Side-chain swaps in a minibinder against the CRISPR-associated endonuclease Cas2

The target was the CRISPR-associated endonuclease Cas2 from Nitrosopumilus sp., with the sequence: MGQVSFFEINLSYKDINQILDDLYSNIEKTNNNKIKNIYKILDTSKDAISSSLSPSSLSQSSLSQSSPPKTSTKIKLRHDQWIKIIECCQSNEYITELLESKINFLKKYKQKAIN

The starting design was a minibinder of 94 residues: GLEGLLEELEALARRTGDRRVLEAISHVAIFVKRAREAKDNKRAIFRLNLAIDEVRDAIRDLRREGSRDARRMIRILERIIRELERLIRELERN

Predicted starting complex, target first:
Amino acid sequence: MGQVSFFEINLSYKDINQILDDLYSNIEKTNNNKIKNIYKILDTSKDAISSSLSPSSLSQSSLSQSSPPKTSTKIKLRHDQWIKIIECCQSNEYITELLESKINFLKKYKQKAIN
Amino acid sequence: GLEGLLEELEALARRTGDRRVLEAISHVAIFVKRAREAKDNKRAIFRLNLAIDEVRDAIRDLRREGSRDARRMIRILERIIRELERLIRELERN
């Protein structure tokens, strides 16, 4: 096992849903547990999961703070997990270009100290 | 139903401070919600099976604890599995 590198990428819920579709197709063919674990992380990231579990809990926040609803979230995964996602999404040019661009930017940012 | 079982389990897990069971409850609720929103039955079934996997992992861990509270939580978790399996069978008939 090489070194563990994490990349945190902000993804819209729409983009996450496209990634999930491609991961699902791969899992259906391969039954790969590593890809299934990535799927679980992405599928649970769109909601606040560490607090109350009542999704039907009363939305009568009697004075709702007018904060905008979230449409994106930060996803933290290992570099090798991001590569797995890109491999699964190869037929989705939009997603692969998006992820490769964000990963390449993060690599450059971390590599600033190279001389 | 399933929501009632999850609420019963949550109350017990909060009383005993079992954070891992609370996390499993949260994931099951999310996967069930996603299954209801799924665009087709095979994706719904996939998510329900993910929920079952979470419950089975929780049962395995609780069996290692062996406490009276763990046994109570296991019984509720086993009923949750039966409900999830029933939902899967209903979707498979379509």

Every structure and binding outcome described here was predicted from a model of the interface, and none was measured.

The first mutant carried K42Q, and its predicted binding was weaker than that of the starting design. The binder's K42 had grazed target Y24 and E28, whereas glutamine grazed only Y24. Losing a positive charge near the acidic E28 may explain the cost, and the swap was dropped.

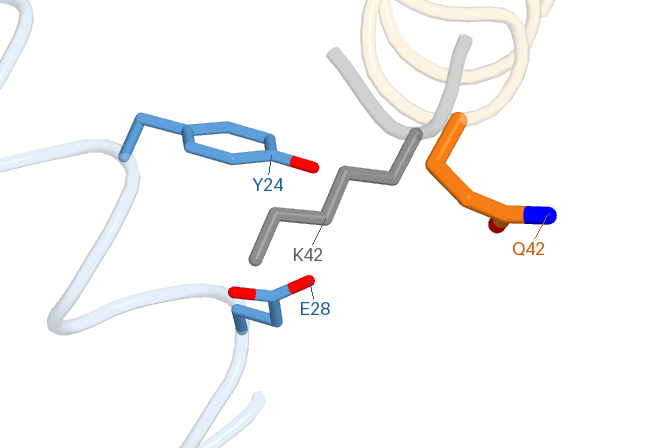
K42Q beside target Y24 and E28, with the old side chain in gray, the new one in orange and target residues in blue. Each close-up shows one of several predicted models, with close polar atoms joined by dashes; the description keeps to bonds found in a majority of the models.

The F31N mutant was predicted to bind about as well as the starting design, and was not kept. The binder's phenylalanine had rested against target K40, D43 and T44, while the small, polar asparagine only brushed D43. The binder shifted and its K33 lost a salt bridge to target D47, but new bridges from its D53 to target K36 and K40 may have compensated.

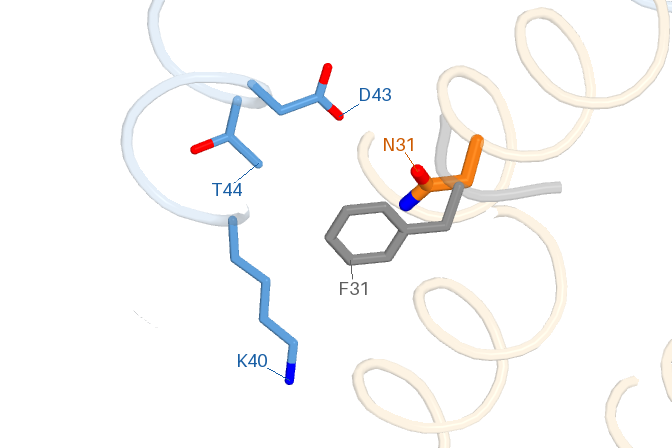
F31N with target K40, D43 and T44.

Following H27T, K39R and K42Y, the binder was expected to hold the target less tightly than the starting design did. Originally, binder H27 had lain against target T44, K39 had paired with target D21, and K42 had skimmed target Y24 and E28. The mutant could not be placed reliably on the target, so the loss could not be traced to any one swap.

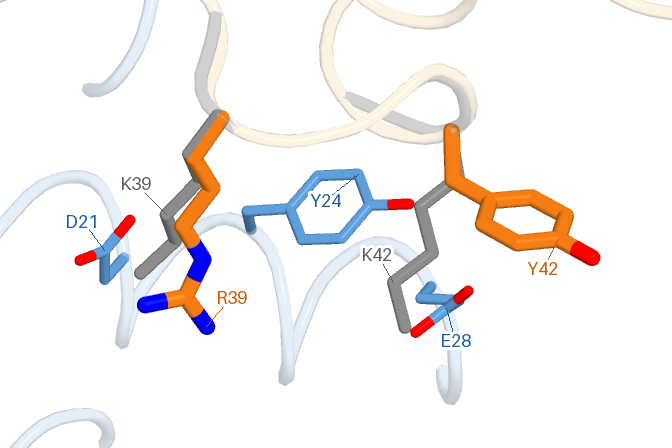
K42Y and K39R laid onto the earlier design's pose, with target D21, Y24 and E28.

The pair F46L and R47E roughly matched the starting design in predicted binding and was not adopted. Leucine kept the phenylalanine's contacts with target Y24, I27 and Y39, suggesting that another hydrophobic side chain could serve there. Glutamate preserved the hydrogen bond to target Y39 but replaced a salt bridge to target D43 with neighboring negative charges. A new bridge from binder E54 to target K40 in the shifted complex may have offset this.

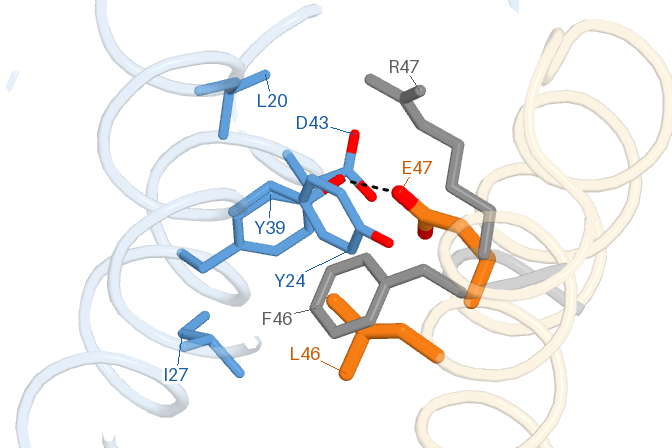
F46L and R47E with target L20, Y24, I27, Y39 and D43.

The predicted effect of K33F on binding was an improvement, making this mutant the best design so far. Position 33, on the binder's second helix, exchanged a salt bridge with target D47 for packing against target I49 and L53, and binder I30 gained contacts with target S50 and L53. The added nonpolar contact probably outweighed the lost ion pair in this setting.

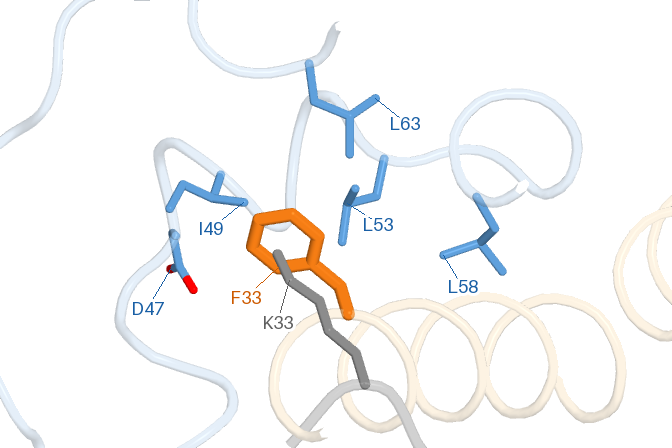
K33F with target D47, I49, L53, L58 and L63.

With A29S and L50E added, the binder was predicted to engage the target far less tightly than the best design so far. Binder A29 had lightly touched target L53 and L58, while L50, on the third helix, had packed against target Y39 and K40. No dependable arrangement emerged for the mutant. Burying a charge in place of leucine was a plausible cause, although the serine may also have contributed.

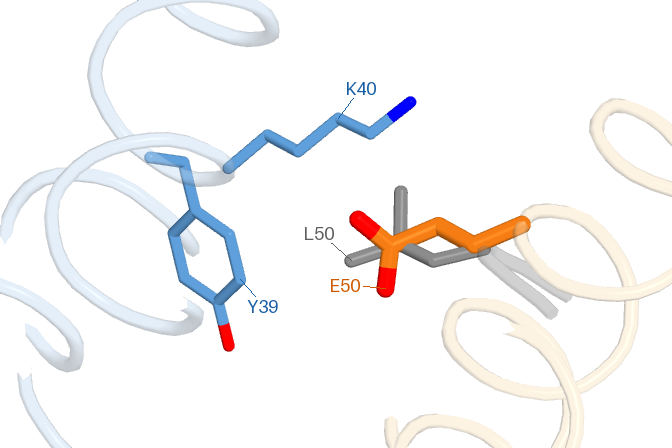
L50E with target Y39 and K40.

Computed binding improved after L12I and S26R, and both swaps were carried forward with K33F. Position 12, on the first helix, had no lasting contact with the target before or after, and the new arginine only just reached target T44. The binder shifted, and its I30 lost contact with target S50 and L53. These contacts did not explain the gain.

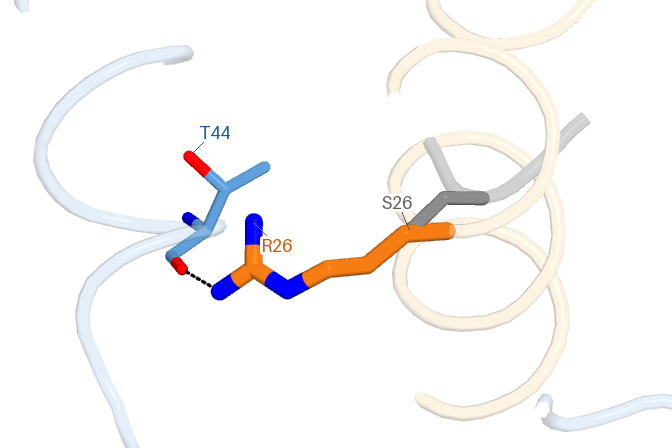
S26R with target T44.

The mutant combining F33Y, F46K and R47Q was predicted to bind far more weakly than the best design so far, and its position on the target was uncertain. In the parent model, binder F33 had no persistent contact, F46 lay against target Y24, I27, K36 and Y39, and R47 bonded to target Y39 and D43. Placing lysine on that largely hydrophobic patch seemed the likeliest problem, though the swaps were not separated.

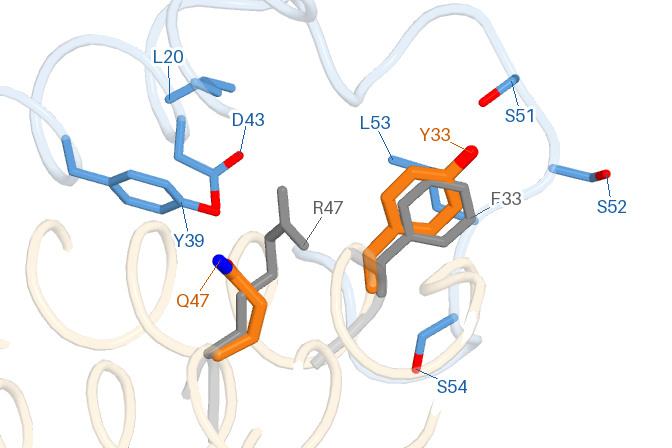
F33Y and R47Q laid onto the earlier design's pose, with target residues including Y39, D43 and L53.

Following R34H, the binder was expected to hold the target more tightly, and this became the best design so far. The arginine had packed against target D43 and K46, bringing its positive charge close to that of the lysine. Histidine kept both contacts and added a hydrogen bond to D43. Being shorter and mostly neutral, it probably suited this mixed-charge site better, even though binder R47 now lay near target K46.

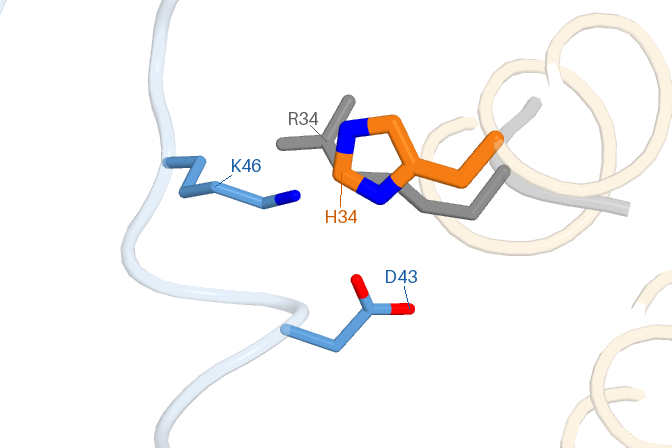
R34H with target D43 and K46.

The set R26E, F33I and R43L fell short of the best design so far in predicted binding. Binder position 26 stayed at the margin of the interface, and position 33 moved from target I49 to L58. Leucine at 43 still packed against target Y24 but could not pair with target D21. Binder K39 and R47 also lost their bridges to target D21 and D43, respectively, so weakened charge pairing was a reasonable explanation, despite a new bridge from binder D53 to target K40.

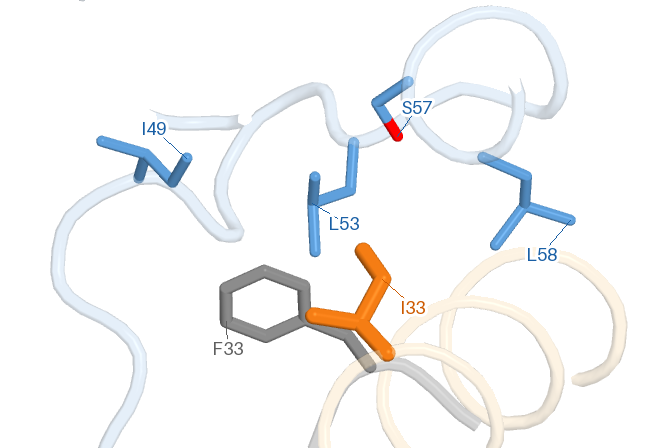
F33I with target I49, L53, S57 and L58.

The joint effect of F31L, F33K and N49E was an improvement in predicted binding, and all three entered the best design so far. Leucine at 31 kept only the contact with target T44, the restored K33 traded packing on target I49 for the bridge to D47, and position 49 of the binder stayed clear of the target. Elsewhere, binder R47 settled against target Y39 and D43, and binder E54 paired with target K40. The smaller residue at 31 may have let the third helix seat better, but no single swap could be credited, particularly as phenylalanine had earlier been favored over lysine at 33.

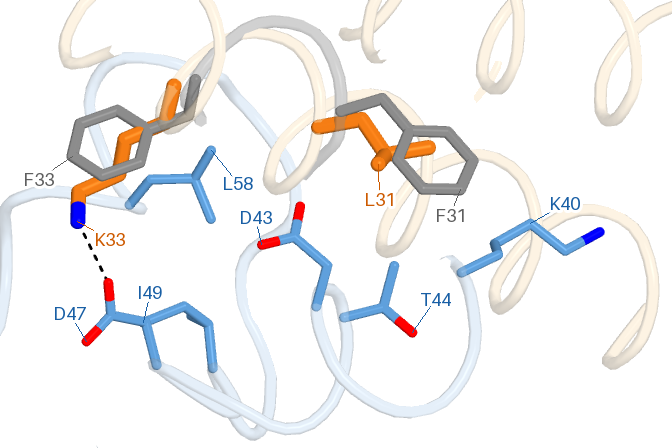
F31L and F33K with target K40, D43, T44, D47, I49 and L58.

The binder bearing H27E and H34R was modelled as engaging the target far less tightly than the best design so far. Glutamate at 27 gave up the packing against target T44 and merely brushed target K40. Arginine at 34 lost the hydrogen bond to target D43 and again placed a positive charge beside target K46. That reversed an earlier gain, but both swaps may have shared in the loss.

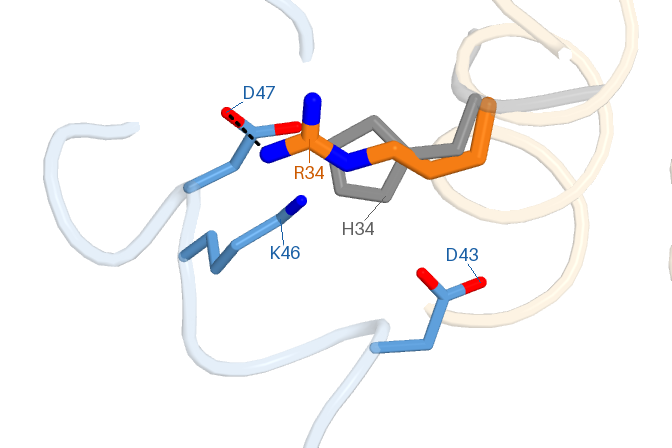
H34R with target D43, K46 and D47.

Predicted binding after H27F and K42V was sharply reduced relative to the best design so far. Phenylalanine kept the contact with target T44 and added one with K40. Valine, however, removed the salt bridge that binder K42 had by now formed with target E28, and binder R43 lost its bridge to target D21. Losing these pairs could account for the result, consistent with K42Q, although a cost from the larger ring at 27 could not be excluded.

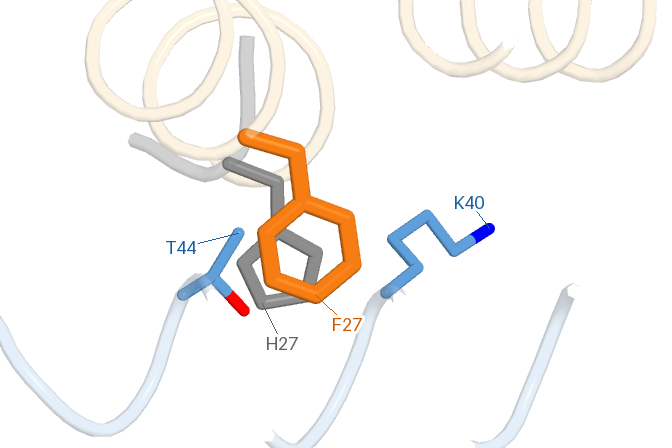
H27F with target K40 and T44.

The F46E mutant was predicted to bind far more weakly than the best design so far. The binder's phenylalanine had covered target Y24, I27, K36 and Y39, and with glutamate there the model found no trustworthy placement. Together with the tolerated leucine and the poorly performing mutant containing F46K, this single swap suggested that the patch needed a hydrophobic partner.

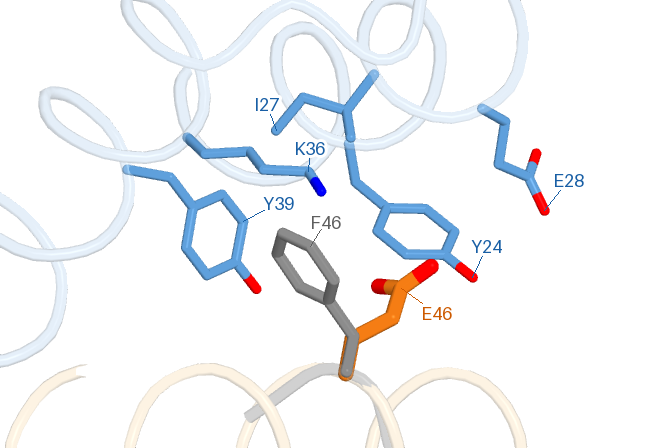
F46E laid onto the earlier design's pose, with target Y24, I27, E28, K36 and Y39.

Following L22I and L50R, the binder was expected to hold the target much less tightly than the best design so far. Binder position 22 made no stable contact in either form. Arginine at 50 abandoned the leucine's packing against target Y39 and K40 and lay against the similarly charged target K36, while binder K39 lost its bridge to target D21. Mutants with either charge at 50 had thus fared badly, pointing to a nonpolar preference, though each carried a second swap.

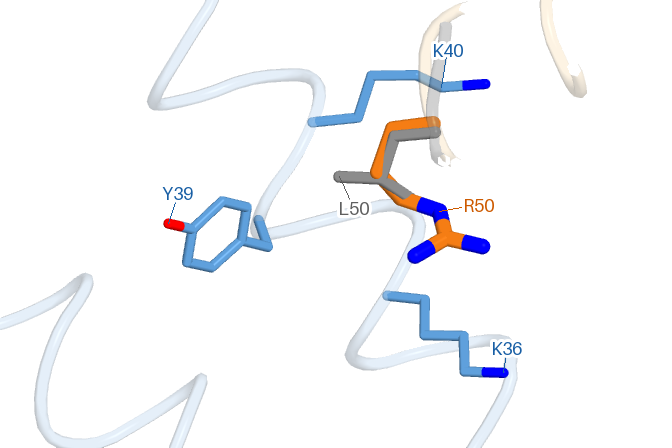
L50R with target K36, Y39 and K40.

The E3H swap roughly equalled the best design so far in predicted binding and was not retained. Neither side chain at this site on the binder's first helix kept any regular contact with the target, which fitted the neutral result.

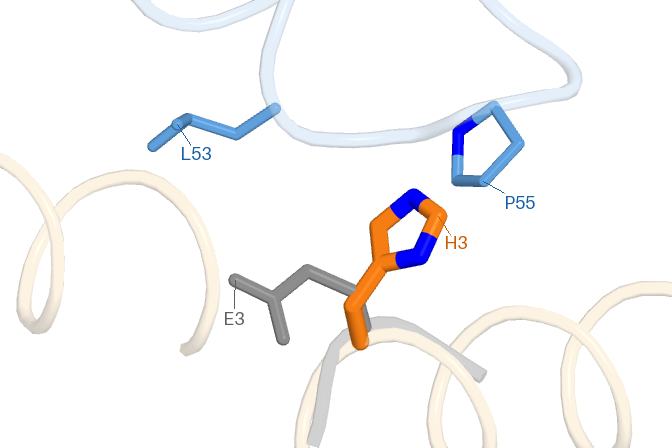
E3H with target L53 and P55.

The computed effect of E3V, judged against the best design so far, was also about neutral, and E3 stayed. Valine reached target L58, while binder L50 lost its contact with target K40. The peripheral hydrophobic contact may have been worth little, or the two changes may have cancelled.

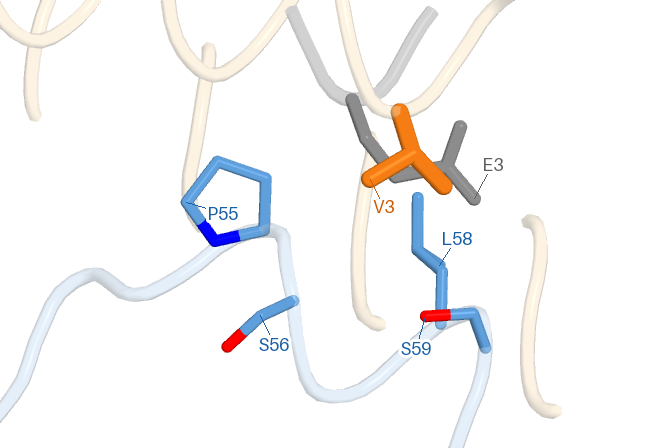
E3V with target P55, S56, L58 and S59.

The binder bearing H34Y was predicted to engage the target about as tightly as the best design so far, and histidine was kept. Tyrosine packed against target K46 but lost the hydrogen bond and packing with D43, while binder I30 and L31 gained contacts with target D47 and D43, respectively. An uncharged ring at 34 therefore seemed to matter more than that particular hydrogen bond.

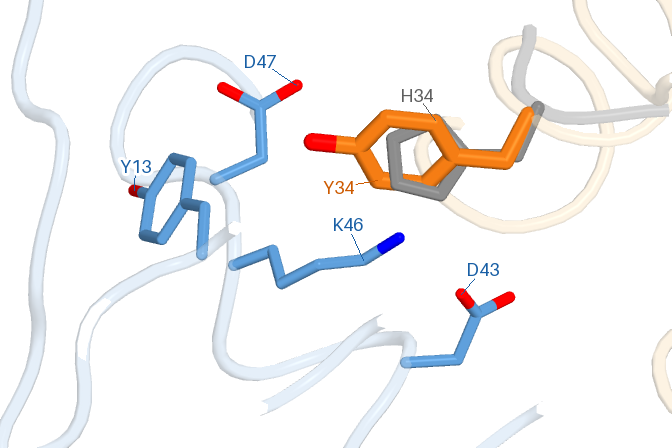
H34Y with target Y13, D43, K46 and D47.

After R43Y, predicted binding fell far below that of the best design so far. Tyrosine hydrogen-bonded to target D21 and Y39 and packed against Y24 and Y39, but the salt bridges to D21 from both binder R43 and K39 disappeared, as did the packing of binder R47 against target Y39 and D43. As in the mutant containing R43L, neutral contacts apparently could not replace a positive charge beside D21.

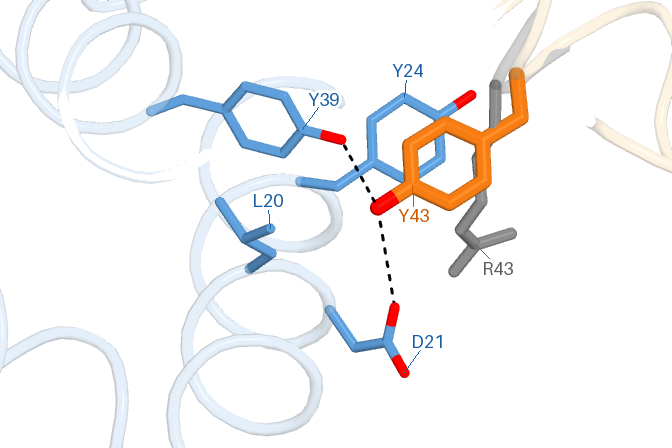
R43Y with target L20, D21, Y24 and Y39.

The best design overall was the mutant formed by adding F31L, F33K and N49E, and it was predicted to bind far better than the starting design. With position 33 back to lysine, its net swaps were L12I, S26R, F31L, R34H and N49E, giving the sequence: GLEGLLEELEAIARRTGDRRVLEAIRHVAILVKHAREAKDNKRAIFRLELAIDEVRDAIRDLRREGSRDARRMIRILERIIRELERLIRELERN

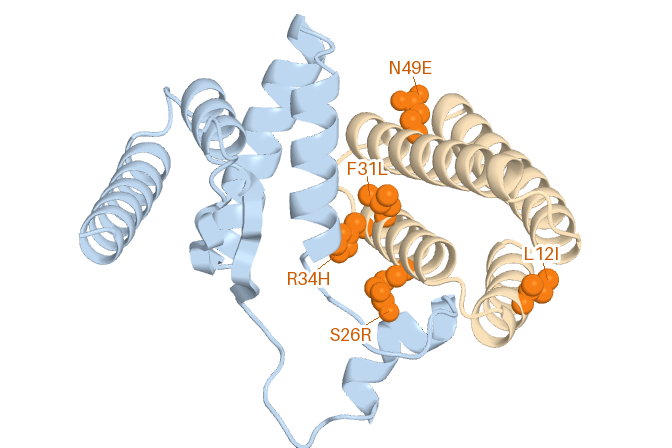
The whole final complex, with the target in pale blue, the binder in pale orange and side chains that differ from the start as orange spheres.

Taken together, the predictions favored a hydrophobic center on the binder's third helix, flanked by complementary charges. Binder F46 covered target Y24, I27, K36 and Y39, with leucine tolerated in one paired swap, and binder L50 lay against target Y39 and K40. Around them, the favored design paired its positive K39 and R43 with target D21, its K42 with target E28, and its negative E54 with target K40. Binder R47 linked target Y39 and D43, although its charge appeared less essential.

On the second helix, the predictions favored binder H27, I30 and L31 around target T44, and an uncharged ring, histidine or tyrosine, at 34 beside target K46. Position 33 could use either phenylalanine against the target's nonpolar residues or lysine against its D47, depending on the accompanying swaps. The changes to avoid, by these predictions, were a charge at binder position 46 or 50, a return to arginine at 34, and removal of the positive charge at 42 or 43, even where the replacement made new contacts.